Client: The target is 2-amino-thiazoline-4-carboxylic acid hydrolase from Planctomycetota bacterium.

Target sequence: MQDLPLLEQRKIEARILAPIIEAFEAEFGRKRTHALVGGVIKKIARRHGEAIREELGGTPMEKVAALLPRFNEADALEIDVLNQDGSCLEFNVTRCRFAEFYEELGIPELGFLLSCNRDFALSEGISPELKLERSQTIMEGAPHCDFRFRTKEAPADQQD

Starting minibinder: MKKLSREELKKAFNELFFLLAKNPKLMEKFFRYFFSDFGPKGKGSKFGGEKFAEILFKYFYKFDELLEILLELLEIYEILKKA

Here is the predicted structure of the unmutated complex.
Amino acid sequence: MQDLPLLEQRKIEARILAPIIEAFEAEFGRKRTHALVGGVIKKIARRHGEAIREELGGTPMEKVAALLPRFNEADALEIDVLNQDGSCLEFNVTRCRFAEFYEELGIPELGFLLSCNRDFALSEGISPELKLERSQTIMEGAPHCDFRFRTKEAPADQQD
Amino acid sequence: MKKLSREELKKAFNELFFLLAKNPKLMEKFFRYFFSDFGPKGKGSKFGGEKFAEILFKYFYKFDELLEILLELLEIYEILKKA
């Protein structure tokens, strides 16, 4: 089975989904359609995080760190790592070829909906102890995305 | 991740066909985007419902996430049609 870089997978999804989303918009209106699509994207991202939780070993932070190379396949991102330890992973994304693709396709308004919208739900799926803060994205016009992952260490007395 | 049979996938793709068929320009755009690298180019597509589903199955079965997104959206579409 051919595994595609995530960037290429998102390109295929965007090209297929764009006319379908437009068809939904014609039937149900833009606002409702974007809310529904956004809900579906978040649901799927959460399930992906849950699968990662079960498939990868290590702490929640180690799982997040292990995902970065997968998101950056085919040089999709330029990343500046600011801090990294057992409870913290902070980095900036300074170039995002996902954002460049949506602009090139002429659907920049769908980029956040179909891509960036996933990040919080993915984090929730990986672990309830994992917290993501991100206040801006290149997709929305900022100069960089400010990813700040943090955890609390697991309680010493875990039962159940 | 939901596991679906070939028959369930074909039924879902037939629903997608009907959704897109309401707007012929969107159907054309869908195929143009989908086949930009590998499929027929130009126009005059002879895809009916059964051929549509077969073509989508041929190309989509490798893309589990895309299938999951489509199935969720088509389920919502079915619910909204009945409301």
């Amino acid at each position: 089975m051919q595994d595609l870089p995530l960037l290429e997978q998102r390109k295929i999804e965007a090209r297929i989904l764009a006319p379908i989303i437009e068809a939904f918009e014609a039937e149900f209106g833009r606002k409702r359609t974007h809310a529904l699509v956004g809900g579906v994207i978040k649901k799927i991202a959460r399930r992906h995080g849950e699968a990662i939780r079960e498939e990868l070993g290590g702490t929640p932070m180690e799982k997040v760190a292990a995902l970065l190379p997968r998101f950056n396949e085919a040089d999709a991102l330029e990343i500046d790592v600011l801090n990294q330890d057992g409870s913290c992973l902070e980095f900036n994304v300074t170039r995002c070829r996902f954002a460049e693709f949506y602009e090139e396709l002429g659907i920049p308004e769908l980029g956040f909906l179909l891509s960036c919208n996933r990040d919080f739900a993915l984090s929730e799926g990986i672990s309830p102890e994992l917290k993501l803060e991100r206040s801006q994205t290149i997709m929305e016009g900022a100069p960089h995305c400010d990813f700040r992952f943090r955890t609390k260490e697991a309680p010493a007395d875990q039962q159940d | 991740m939901k596991k679906l049979s070939r028959e369930e996938l074909k039924k879902a793709f037939n629903e997608l066909f009907f959704l897109l068929a309401k707007n012929p320009k969107l159907m054309e755009k869908f195929f143009r985007y989908f086949f930009s690298d590998f499929g027929p180019k130009g126009k005059g597509s002879k895809f009916g419902g059964e051929k549509f589903a077969e073509i989508l199955f041929k190309y989509f079965y490798k893309f589990d996430e895309l299938l999951e997104i489509l199935l969720e959206l088509l389920e919502i579409y079915e619910i909204l049609k009945k409301a």

Consultant: All the structures and outcomes here are computed, and none is measured.

Client: What does Y59F do in the binder's fourth helix?

Consultant: Predicted affinity rises. Y59 has no steady partner, whereas F59 rests against target I12 and I16, while binder F60 leaves I16. Losing the hydroxyl probably suits this nonpolar patch. This becomes the working design.

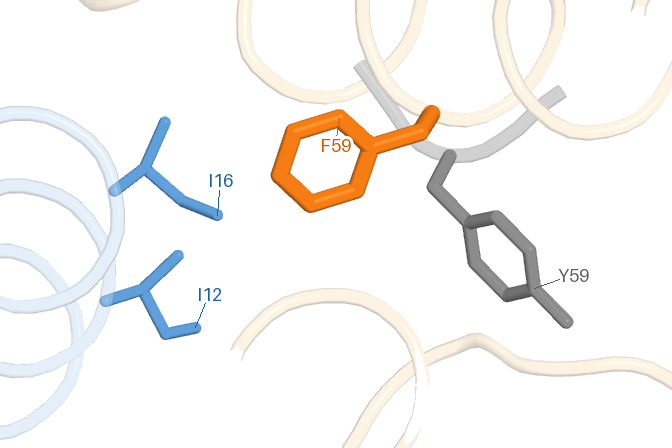
Y59F beside target I12 and I16, with the old side chain gray, the new one orange and target residues blue. Dashes in these pictures mark polar contacts in a single prediction; only those that persist from model to model count as bonds in the text.

Client: And K29M/F63Y/E65N?

Consultant: Predicted affinity falls sharply, and the binder has no reliable placement. In the working design, K29 pairs with target E22, F63 lies against target L4 and I12, and E65 pairs with target R10 and R118. Removing both charges may hurt, but the substitutions can't be judged separately.

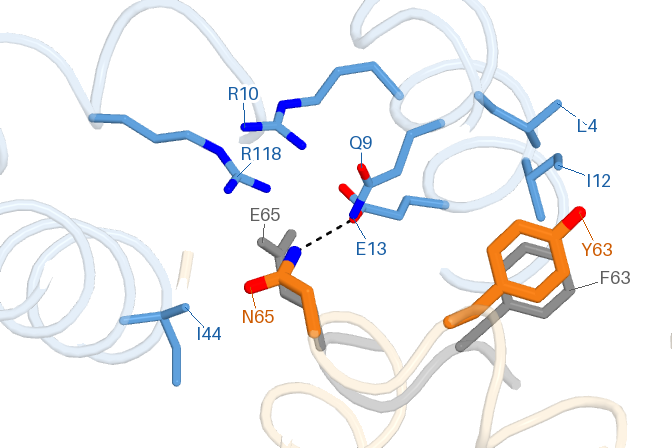
E65N and F63Y near target L4, R10, I12 and R118.

Client: How about Y33L/K62D/L66W?

Consultant: There is a large fall in predicted affinity, with no dependable binding mode. Binder Y33 normally meets target R15 and L105, and K62 has no steady partner. L66 nestles against target E13, I16 and L17, where tryptophan may be too bulky.

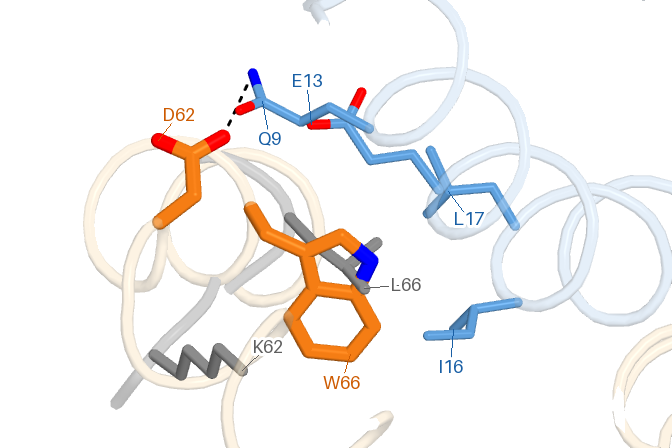
L66W and K62D with target Q9, E13, I16 and L17.

Client: What comes of F30M/F34L/E65R?

Consultant: Predicted affinity falls steeply, leaving the pose uncertain. The mutant gives up aromatic rings that cover target I16 and puts a positive charge where E65 faces target R10 and R118. Either could contribute.

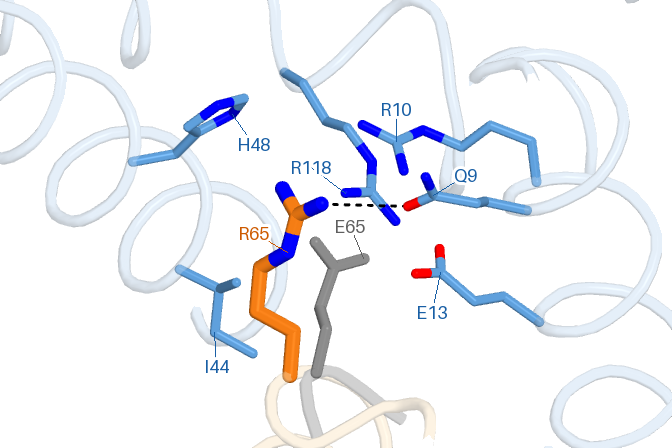
E65R among target R10, E13, H48 and R118.

Client: And E65M alone?

Consultant: Predicted affinity falls a long way. Methionine still reaches target H48, but loses I44 and the salt bridges to R10 and R118. The acid seems worth having, even with the target's like-charged E13 nearby.

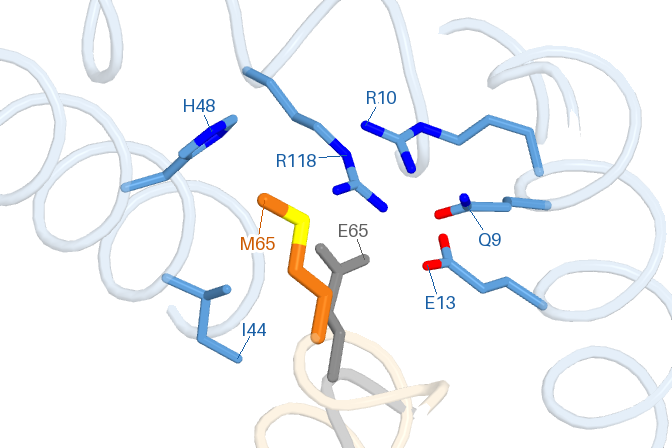
E65M with target R10, I44, H48 and R118.

Client: What about I69M, in the fifth helix?

Consultant: Predicted affinity falls. I69 sits against target L17, I41 and I44, and methionine trades I44 for V37 and V40, with other contacts shifting too. Reaching new partners doesn't help, perhaps because compact, branched isoleucine fits better.

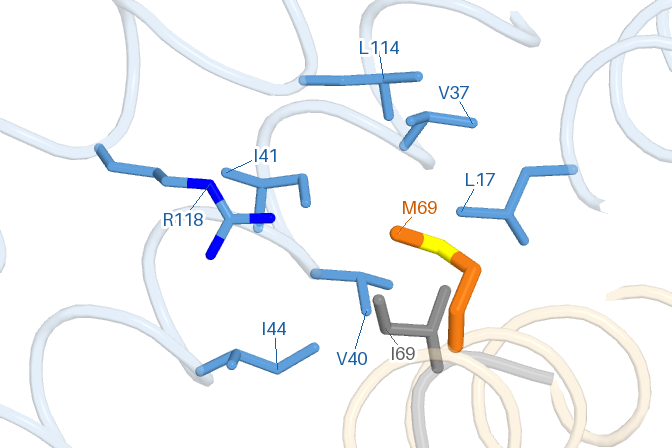
I69M amid target L17, V37, V40, I41 and I44.

Client: How does L66A fare?

Consultant: It brings a steep fall in predicted affinity. Leucine spans target E13, I16 and L17, while alanine only grazes E13, and binder K29 also leaves target P19. The small side chain probably leaves a hydrophobic gap.

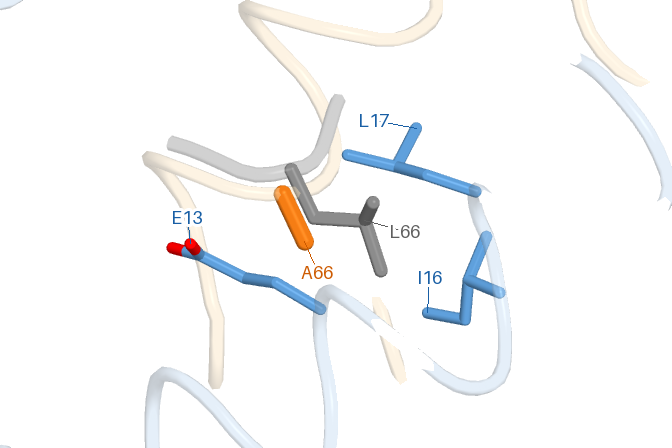
L66A facing target E13, I16 and L17.

Client: And L73V?

Consultant: Predicted affinity falls heavily, and no trustworthy pose emerges. L73 reaches target F24 and V37. Valine is shorter and less comfortable in a helix, so it may fail to fill that space.

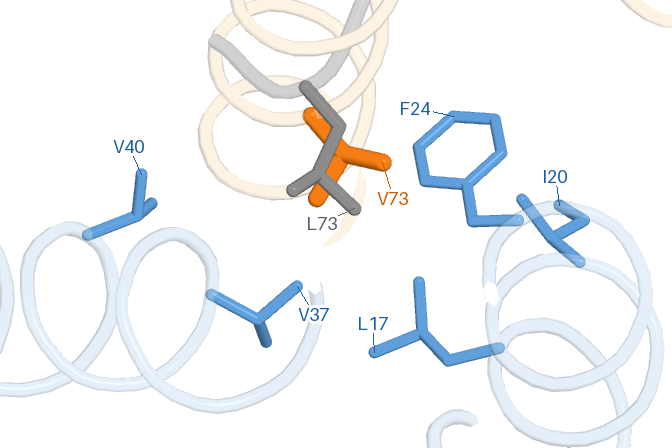
L73V near target F24, V37 and V40.

Client: What happens with K22Q/F30L/E72L?

Consultant: The fall in predicted affinity is large. Q22 loses the salt bridge to target E27, and L72 keeps target V40 but loses the bridges to K43 and R47. L30 shifts from target I16 and P19 to I20. Lost charge pairing is plausible as a cause, though other contacts rearrange too.

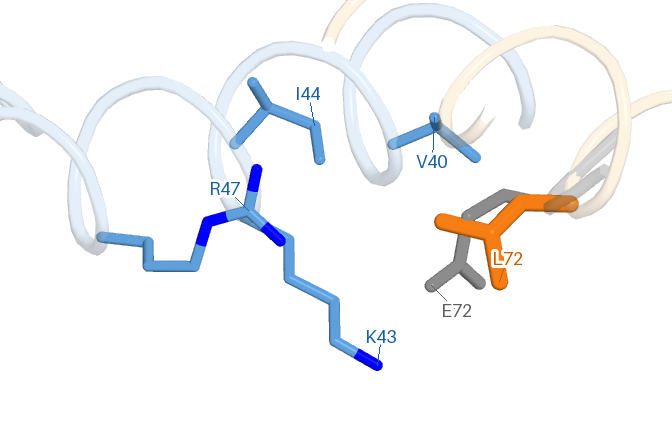
E72L beside target V40, K43, I44 and R47.

Client: And N23H/F59L/L70D?

Consultant: Predicted affinity falls far, with no settled placement. Binder N23 and L70 only brush target A26 and I20, respectively, but aspartate at 70 would bring a charge near a nonpolar surface. The F59 ring against target I12 and I16 goes as well, so the cause stays open.

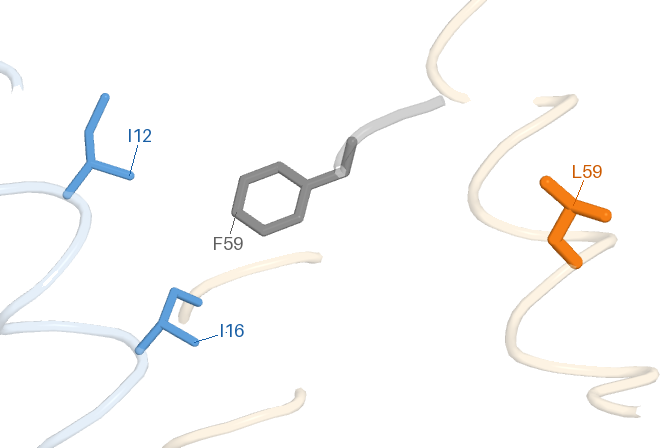
F59L by target I12 and I16, overlaid on the working design's pose.

Client: What about F59H/E65K/L80M?

Consultant: Predicted affinity falls markedly, and the pose is unreliable. Histidine makes position 59 more polar, lysine reverses the charge facing target R10 and R118, and methionine replaces the leucine against target F28. The reversal is a suspect, given E65M, but isn't isolated.

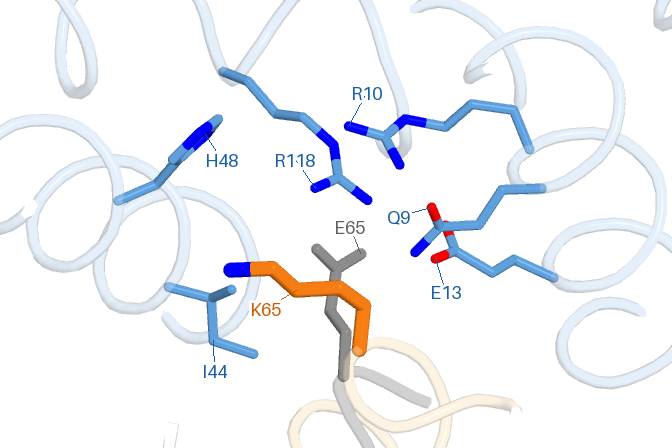
E65K near target R10, E13, H48 and R118.

Client: How does L20K do, in the first helix?

Consultant: A large fall in predicted affinity follows, without a credible pose. Binder L20 touches target I20, and lysine would probably push a charge into that hydrophobic contact.

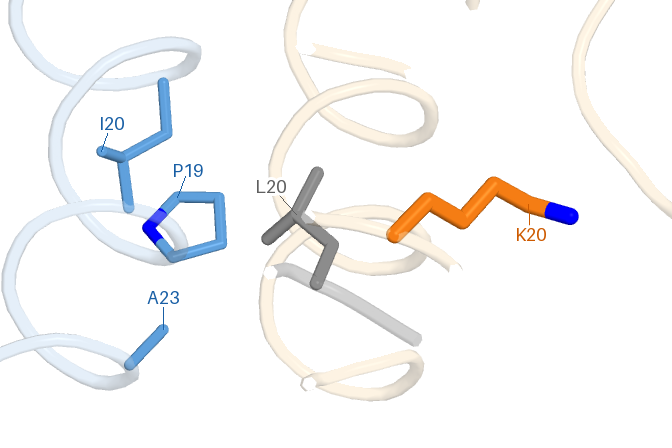
L20K by target P19, I20 and A23, overlaid on the working design's pose.

Client: And F63Y/E68Q/Y77I?

Consultant: Predicted affinity falls substantially. Y63 keeps target I12 but loses L4, Q68 gives up the salt bridge to target R47, and I77 keeps target F24 but loses F28. Each thins the interface, so the cost may be shared.

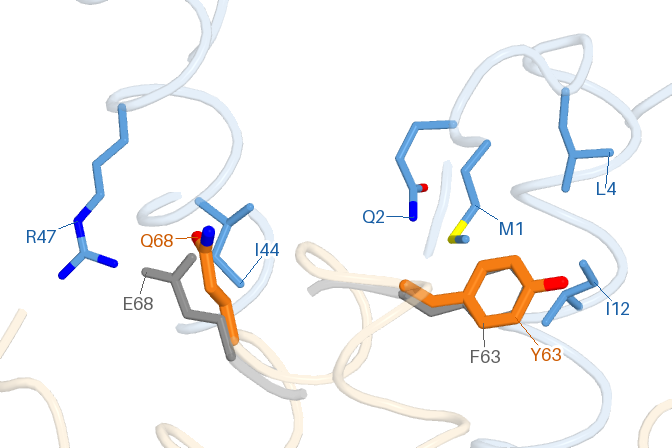
F63Y and E68Q with target L4, I12, I44 and R47.

Client: What does I69L do?

Consultant: Predicted affinity falls sharply, and the binder's position becomes uncertain. Leucine matches isoleucine in size but branches farther from the backbone. Together with I69M, this suggests that the site formed by target L17, I41 and I44 selects for shape.

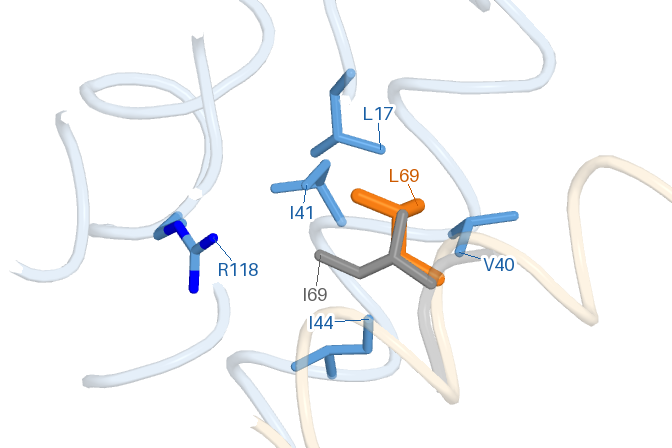
I69L among target L17, V40, I41 and I44.

Client: How about M1N/E68M/Y77W?

Consultant: Predicted affinity rises. W77 keeps target F24 and F28 and adds A23 and E27. N1 only skims target E55, while M68 loses the target R47 salt bridge and just brushes I44. Elsewhere, the first helix loses contacts as binder K29, Y33 and F63 gain some. The broader ring is a plausible explanation, but isn't tested alone. All three substitutions join the working design.

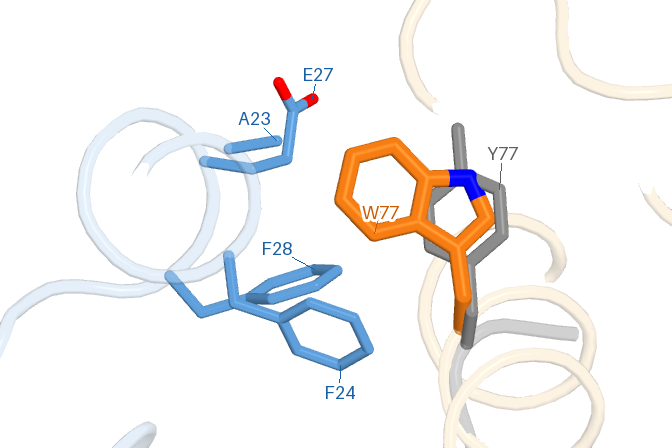
Y77W against target A23, F24, E27 and F28.

Client: And K11E/K29L/D37E?

Consultant: Predicted affinity is about unchanged, so the working design stands. Binder positions 11 and 37 have no steady partners before or after. L29 keeps target P19 but loses I20, A23 and the E22 salt bridge. The contacts don't explain why that costs so little.

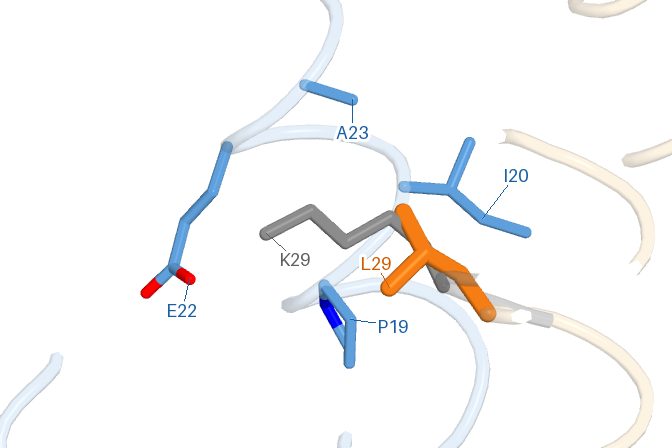
K29L beside target P19, I20, E22 and A23.

Client: What about Y33L alone?

Consultant: Predicted affinity falls steeply. Tyrosine lies against target R15 and I16, whereas leucine meets P19 instead. Binder F34 and K29 also lose target I16 and I20, respectively, though F38 gains I12. The ring probably supplies reach and a flat face that leucine lacks.

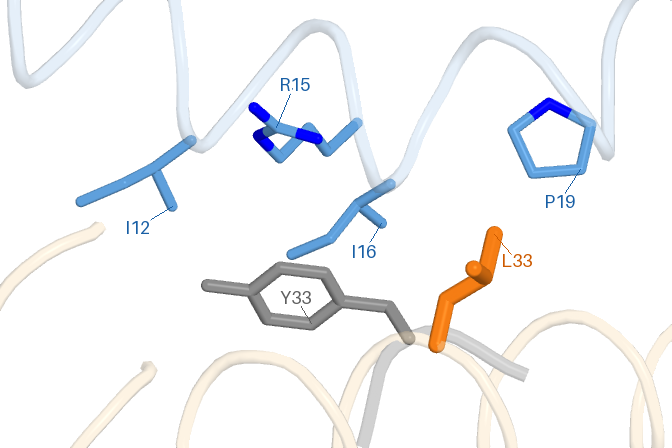
Y33L near target I12, R15, I16 and P19.

Client: Which design is best overall?

Consultant: The one carrying M1N/Y59F/E68M/Y77W. Its predicted affinity is far above the starting design's, and its interface is modelled with confidence.

Final sequence: NKKLSREELKKAFNELFFLLAKNPKLMEKFFRYFFSDFGPKGKGSKFGGEKFAEILFKFFYKFDELLMILLELLEIWEILKKA

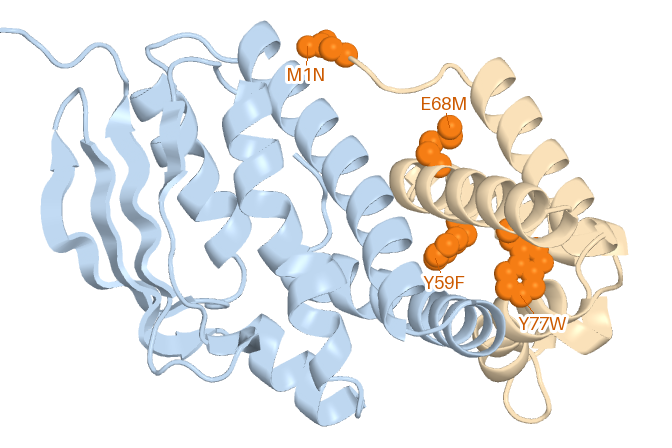
The final complex, with the target pale blue, the binder pale orange and side chains that differ from the start as orange spheres.

Client: So what does this target want from a binder?

Consultant: The predictions favor closely fitted hydrophobic side chains along its helices. In the binder's fifth helix, that means leucine at 66 against target I16 and L17, isoleucine at 69 against L17, I41 and I44, and leucine at 73 against F24 and V37. They favor aromatic rings too: F59 and Y33 around target I12, R15 and I16, and probably W77 over target F24 and F28.

Glutamate is favored at binder 65, although in the final model it hydrogen-bonds to target H48 instead of pairing with the arginines. Other salt bridges seem more negotiable, since those from binder 29 and 68 disappear in mutants whose predicted affinity holds or rises.

The predictions argue against shrinking binder L66 or L73, reshaping I69, swapping Y33 for leucine, removing the acid at 65, or putting lysine at 20.